The target was the ribonuclease VapC, the RNA-cutting toxin of a bacterial toxin–antitoxin system.

Target sequence: MAFVLDCSVALAWVLPDEGNAYADGLLDRLVAEGAVVPPVWPLEVGNVLLTALRQRRIRQTELEPIIERLERLPIEIDIGATDHALAAVLVLAGQHGLTTYDASYLDLAQRRKLPLATLDKKLRAACLAAKVEVL

Starting binder, a 72-residue minibinder: MSLAEQYAEARVEYEKAKEAVEEAEEALEEAGGEDRREKRWKLRLARLDMYILLGRLAKLRREMRRERRRRQ

Predicted complex (target, then binder):
């Protein structure tokens, strides 16, 4: 069974000083079962990588290999979102005190009935409140 | 290139990735001070490369199973 992958977990795999046992422990499951992400995911990842480059946490020569690694992972973008995604995500964000970006992950996990992997404390708490399994 | 040839190549790359992880582990064990942060990061990237190849091997095995069924 796949899982919803928060961008914070993926970034922990590729960025310096962000590694942790939680993120590393998900790699076996990722390979075996794959992950699903909302359409905003590549933009979120891109923004963080660009910021890391500008802050000199990574060099330009390291950026493209990081992107290639992320693109080769078995991560599916959920393009099945409906025209009502804005309203649904906004309601969920308001209910749980989340950004709309974080709420899009919770919404995806609910619609697909999938567990969610995240390092974000607010999103983890929202999963508990919404009865979404958090890994 | 056939699926069997692709699988054989991916297996070779996987063995190389395993060696790269081992080398990165040794480098981390030997590192001190500021070098430990860099070696930890390199180890994490090497492990990720290994997992990418594991995923590719699994995908190729599924495709080879499908190809056999179609030929029966």
């Amino acid at each position: 069974m796949a899982f919803v992958l928060d961008c914070s977990v993926a970034l922990a795999w590729v960025l310096p000083d962000e590694g942790n046992a939680y993120a590393d422990g998900l790699l076996d499951r990722l390979v075996a079962e794959g992950a699903v992400v909302p359409p905003v995911w590549p933009l979120e990842v891109g923004n963080v990588l660009l910021t890391a480059l500008r802050q000199r946490r990574i060099r330009q020569t390291e950026l493209e290999p990081i992107i290639e690694r992320l693109e080769r992972l078995p991560i599916e973008i959920d393009i099945g979102a409906t025209d009502h995604a804005l309203a649904a995500v906004l309601v969920l964000a308001g209910q749980h005190g989340l950004t709309t970006y974080d709420a899009s992950y919770l919404d995806l996990a609910q619609r697909r009935k999938l567990p969610l992997a995240t390092l974000d404390k607010k999103l983890r708490a929202a999963c508990l409140a919404a009865k979404v399994e958090v890994l | 290139m056939s699926l069997a040839e692709q699988y054989a190549e991916a297996r070779v790359e996987y063995e190389k990735a395993k060696e790269a992880v081992e080398e990165a582990e040794e480098a981390l064990e030997e590192a001190g001070g500021e070098d430990r942060r860099e070696k930890r990061w390199k180890l994490r990237l090497a492990r990720l490369d290994m997992y990418i190849l594991l995923g590719r091997l699994a995908k190729l095995r599924r495709e080879m199973r499908r190809e056999r069924r179609r030929r029966q």

The site ran from the target's A12–G19 stretch to a helix bearing L27, D28 and V31, and took in a second region spanning I58 to P74. The binder laid its second helix across it, with W41, L45, L48, Y51 and I52 packing against the surface and R37, R44 and D49 forming salt bridges. Every structure and binding outcome here was computed, and none was measured.

## Candidate 1: L45Q

Carrying L45Q, the binder was predicted to attach less firmly. Leucine had packed against the target's V14 and R69. Glutamine traded both contacts for a hydrogen bond to the backbone of target W13, and binder W41 lost touch with target I58. The polar bond probably could not repay the lost packing.

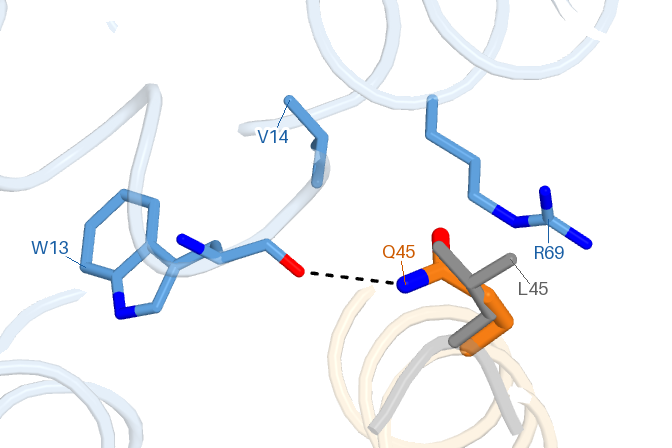
L45Q near target W13, V14 and R69, with the old side chain gray, the new one orange and target residues blue. The close-ups each come from a single predicted structure, whose polar contacts are dashed; the text goes by what most predictions agree on, which may be fewer bonds.

## Candidate 2: W41L+R44N+L45M+Y51P

Given W41L+R44N+L45M+Y51P, predicted binding stayed about level. L41 lost tryptophan's hydrogen bond to the target's V14 backbone, but N44 now bonded there. M45 kept the packing on target V14 and R69 and added I66, while P51 held target V31, gained L73 and gave up L27 and D28. Gains and losses may have cancelled, and the starting design remained the parent sequence.

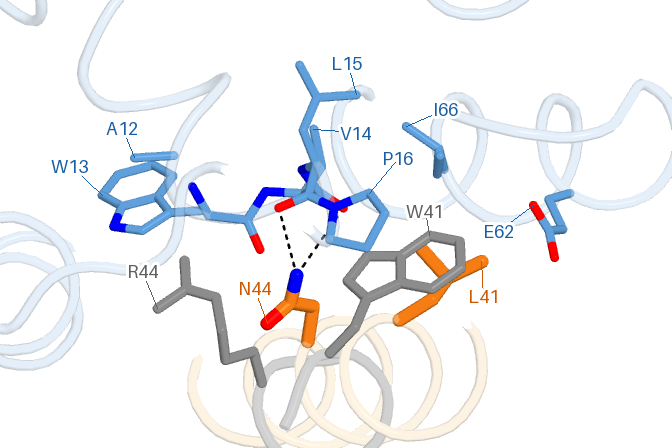
W41L and R44N beside target A12–P16, E62 and I66.

## Candidate 3: R37G+R44H+D49N+Y51V

For the variant R37G+R44H+D49N+Y51V, modelled affinity fell far below that of the parent sequence. The edits removed the binder's salt-bridge partners for target D17, D24 and R69, along with the tyrosine lying on L27, D28 and V31. No reliable bound structure emerged, so the loss could not be traced to one edit.

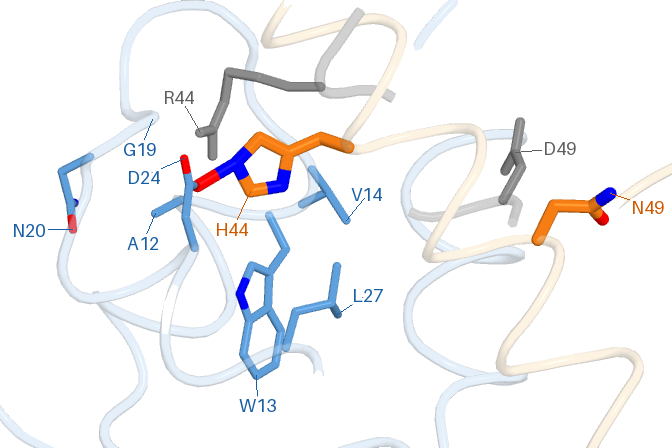
R44H and D49N, with target A12, W13, V14, G19 and D24.

## Candidate 4: G55S

With G55S, predicted binding improved. Glycine, which has no side chain, had only grazed the target's V31, whereas serine packed against both V31 and P74. It probably filled a small gap, and it also suits a helix somewhat better than glycine does. This design became the parent sequence.

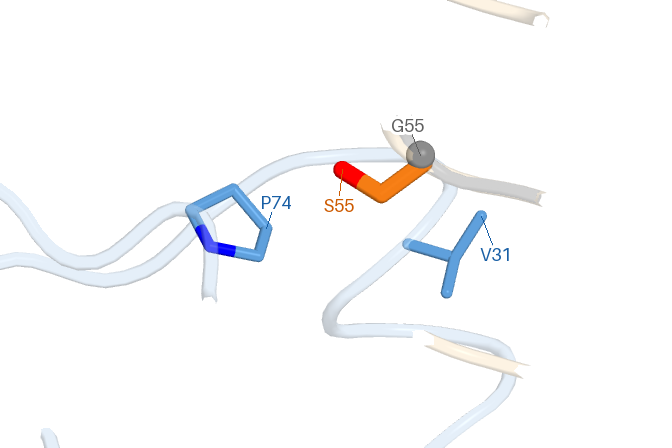
G55S with target V31 and P74.

## Candidate 5: Y51Q

Y51Q was predicted to be detrimental to binding. The tyrosine had covered the target's L27, D28 and V31. Glutamine kept L27 and hydrogen-bonded to D28 but no longer packed on V31. Binder S55 also lost target P74, and binder R44 its bond to target A12. Reduced nonpolar coverage may have contributed to the drop.

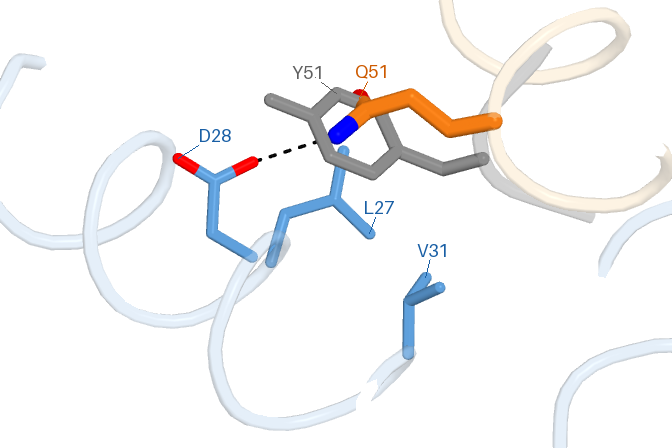
Y51Q against target L27, D28 and V31.

## Candidate 6: R71G

The computed consequence of R71G was preserved binding. Neither residue made lasting contact with the target from this spot at the end of the binder's second helix. The edit was not kept.

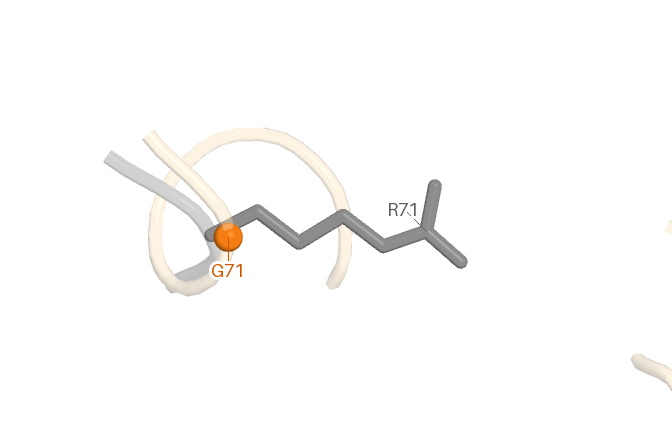
R71G, with no target residue near enough to draw.

## Candidate 7: R44D

Carrying R44D, the binder was expected to attach about as firmly as the parent sequence. There, arginine had hydrogen-bonded to the target's A12 backbone and packed on G19. Aspartate only brushed target W13 and G19. That even a charge reversal was tolerated suggested the arginine added little.

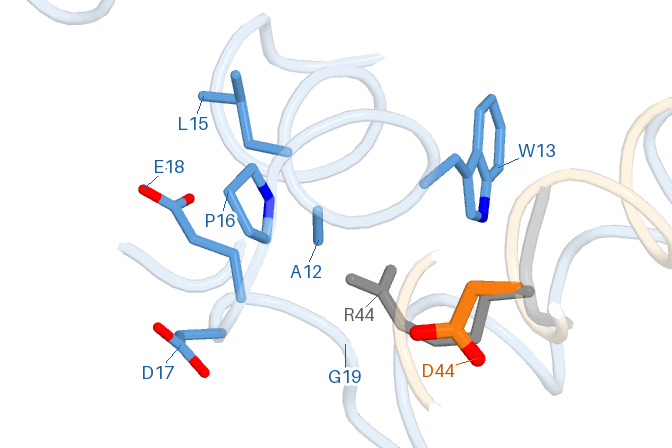
R44D beside target A12, W13 and L15–G19.

## Candidate 8: R44S

Given R44S, modelled binding again held level. Serine likewise gave up target A12 and G19, only skimming W13, and a like-charge approach between binder K42 and target R59 disappeared. Position 44 seemed to need neither length nor charge, though the parent sequence kept its arginine.

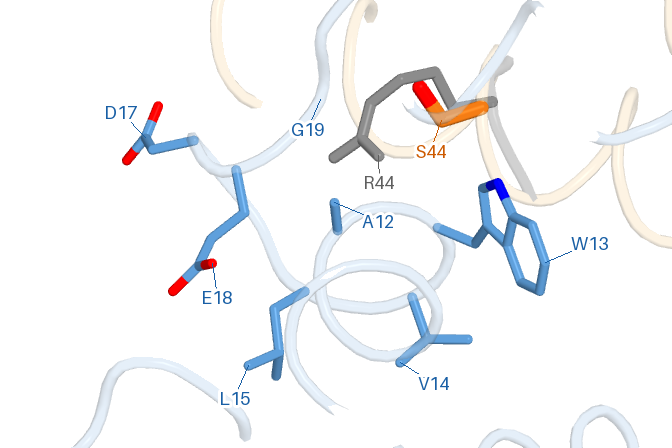
R44S near target A12–L15 and D17–G19.

## Candidate 9: L53F

The variant L53F roughly matched the parent sequence in predicted affinity. Phenylalanine packed on the target's R72, which leucine had scarcely reached, and binder L54 settled against target V31. Aromatic rings often pair well with arginine, but these added contacts brought no clear benefit, and the edit was not kept.

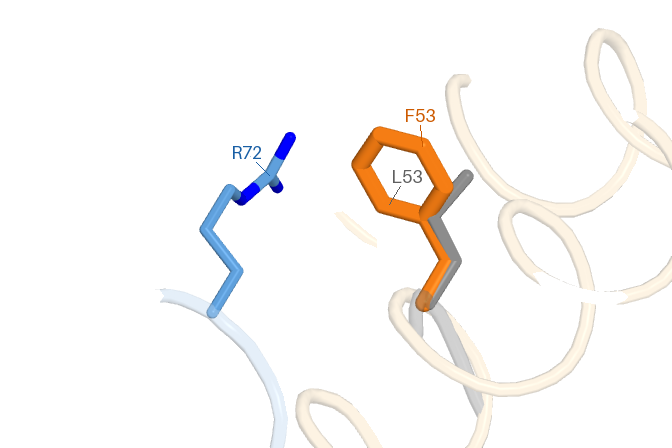
L53F next to target R72.

## Candidate 10: R37H+E38I+R44K+Y51W

With R37H+E38I+R44K+Y51W, predicted binding suffered badly. H37 lost the salt bridge to the target's D17, while I38 removed a negative charge near target E62. K44 bonded to the backbone of target A12 and L15, and W51 covered the same three residues as tyrosine. These modest contact changes did not explain so large a fall.

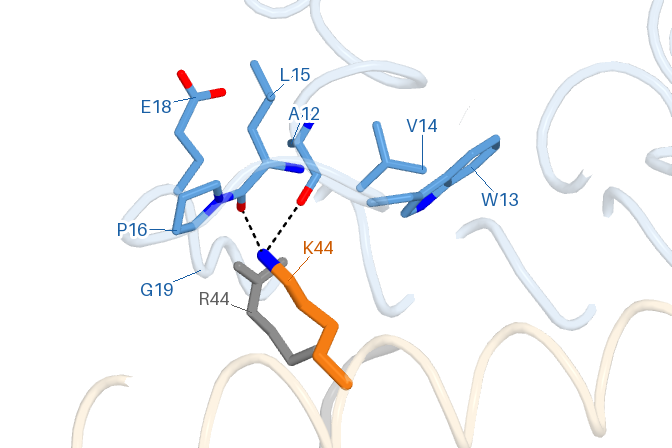
R44K among target A12–P16, E18 and G19.

## Candidate 11: L53K

L53K was predicted to be roughly neutral. Lysine lost leucine's faint contact with the target's R72 and made no lasting replacement. Since phenylalanine had fared similarly, this position at the rim appeared to matter little. The parent sequence was unchanged.

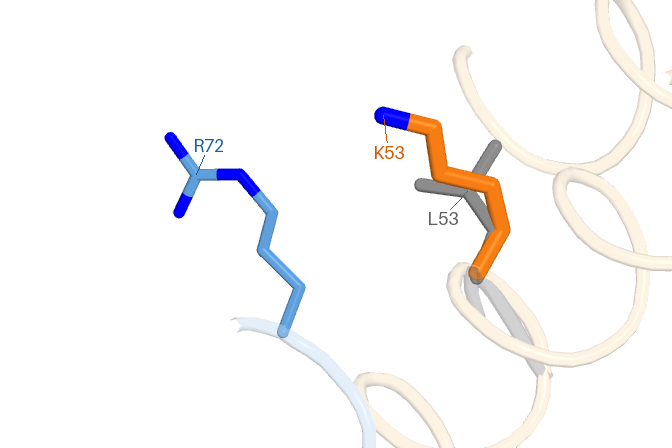
L53K and target R72.

## Candidate 12: E9L+R37H+R44K+Y51K

The modelled consequence of E9L+R37H+R44K+Y51K was weakened binding. L9, in the binder's first helix, stayed clear of the target. H37 replaced the salt bridge to target D17 with a hydrogen bond, and K44 again bonded to target A12 and L15. K51 formed a salt bridge with target D28 but lost V31.

Nearby, binder L48 swapped target L73 for L27, and binder S55 lost target P74 while bonding to the V31 backbone. The lost V31 and P74 packing echoed Y51Q, although no single edit could be blamed.

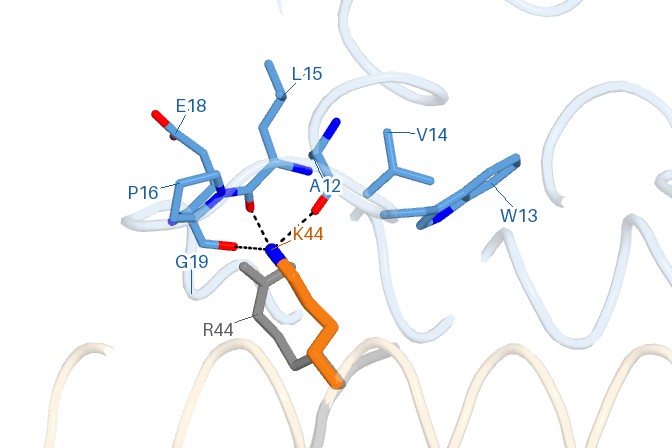
R44K alongside target A12–P16, E18 and G19.

## Candidate 13: R37G

Carrying R37G, the binder was predicted to attach with about equal firmness. Its salt bridge to the target's D17 vanished, as did the like-charge approach of binder K42 to target R59. Exposed salt bridges often contribute little because water competes for both partners, which may have been the case here. The edit was not kept.

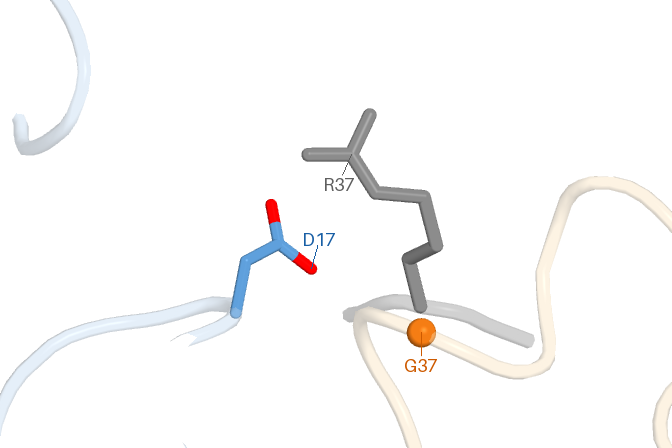
R37G with target D17.

## Candidate 14: E38W+L48Y+I52K+L54F

Given E38W+L48Y+I52K+L54F, computed binding dropped sharply, and the binder could not be placed reliably. Binder E38 had sat near target E62, and L54 had grazed target V31. More centrally, L48 had packed on target W13, R69 and L73, and I52 on R69, R72 and L73. A bulky ring at 48 or a positive charge facing two arginines could each have done harm, but neither was tested alone.

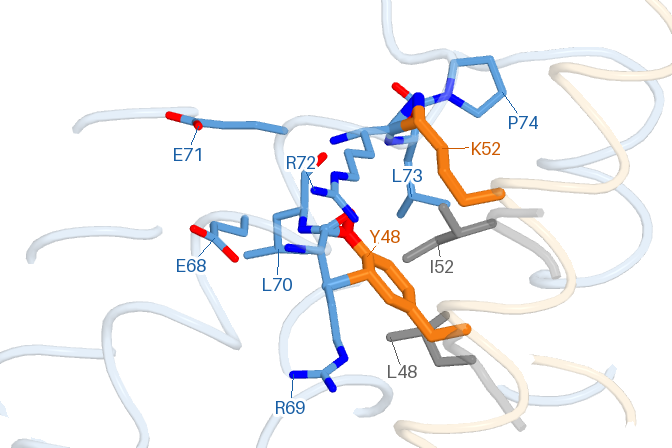
L48Y and I52K beside target E68–P74.

## Candidate 15: E29N+L43Y+L53Q+A58V

For the variant E29N+L43Y+L53Q+A58V, predicted affinity increased. Positions 29 and 43 stayed away from the target, and Q53 only brushed target R72, as leucine had. V58 packed on target V31, which alanine had not reached. Binder L54 also closed on V31, and binder R62 hydrogen-bonded to the backbone of target A32.

The longer contact surface was a plausible cause, though no edit was isolated. All four entered the parent sequence.

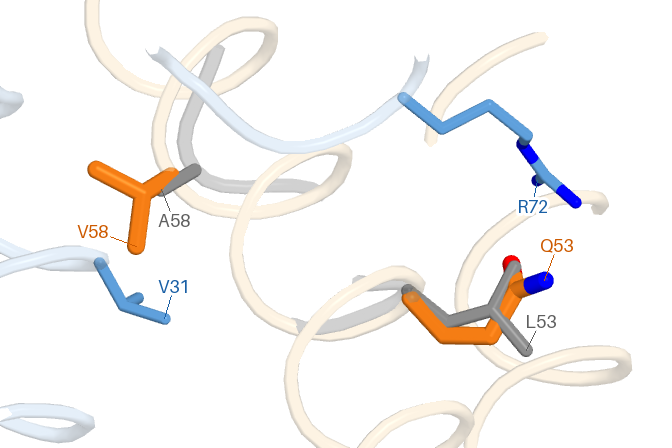
L53Q and A58V with target V31 and R72.

## Candidate 16: R37H+D49A+Y51K+I52R

With R37H+D49A+Y51K+I52R, expected binding suffered severely, and no dependable bound structure was found. The edits removed the salt bridges to target D17 and R69, and replaced the residues packing on target V31 and L73 with positive charges. Losing an acid and adding a base near the target's R69 and R72 may have caused repulsion, but the four effects could not be separated.

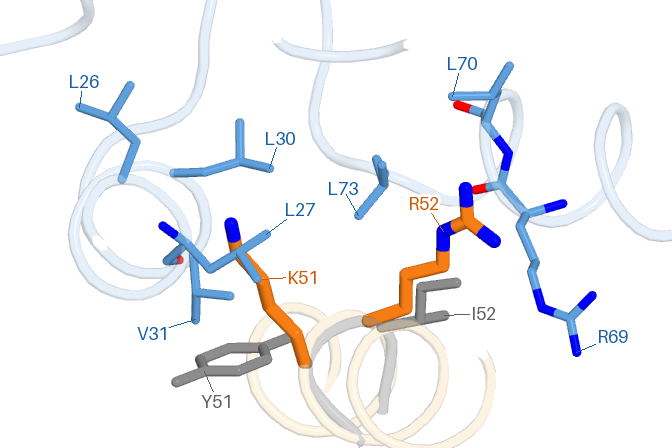
Y51K and I52R laid onto the earlier design's pose, with target L27, V31, R69 and L73.

## What this target wants

The best design was candidate 15, which carried E29N+L43Y+L53Q+G55S+A58V and was predicted to bind far better than the starting design.

Final binder: MSLAEQYAEARVEYEKAKEAVEEAEEALNEAGGEDRREKRWKYRLARLDMYIQLSRLVKLRREMRRERRRRQ

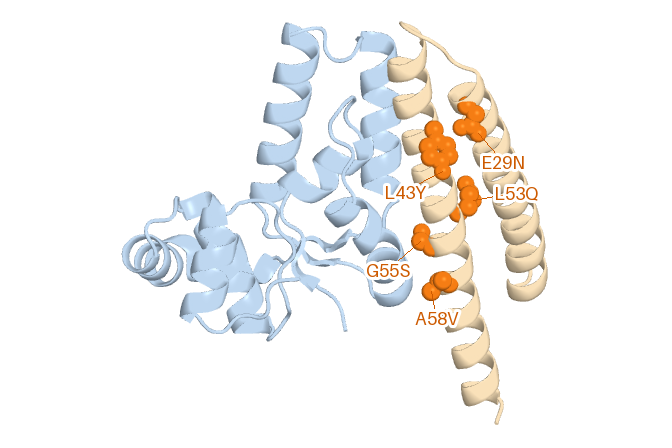
The whole final complex, with the target pale blue, the binder pale orange and side chains that differ from the start as orange spheres.

The predictions favored a helix with a largely nonpolar face. Single edits supported leucine over glutamine at binder position 45, against target V14 and R69, and tyrosine over glutamine at 51, against target L27, D28 and V31. Methionine at 45 and proline at 51 were tolerated within one combination, as was leucine in place of W41. Binder L48 and I52 covered target L73, and D49 paired with target R69. Every candidate altering any of these three fared far worse in prediction, though always with other edits present.

Both predicted gains added packing around the target's V31: serine at binder position 55 on its own, and valine at 58 as part of a group. Positions 37, 44, 53 and 71 tolerated the single edits tried. The predictions argued against trading nonpolar packing for polar bonds and, more tentatively, against placing positive charge opposite the target's R69 and R72.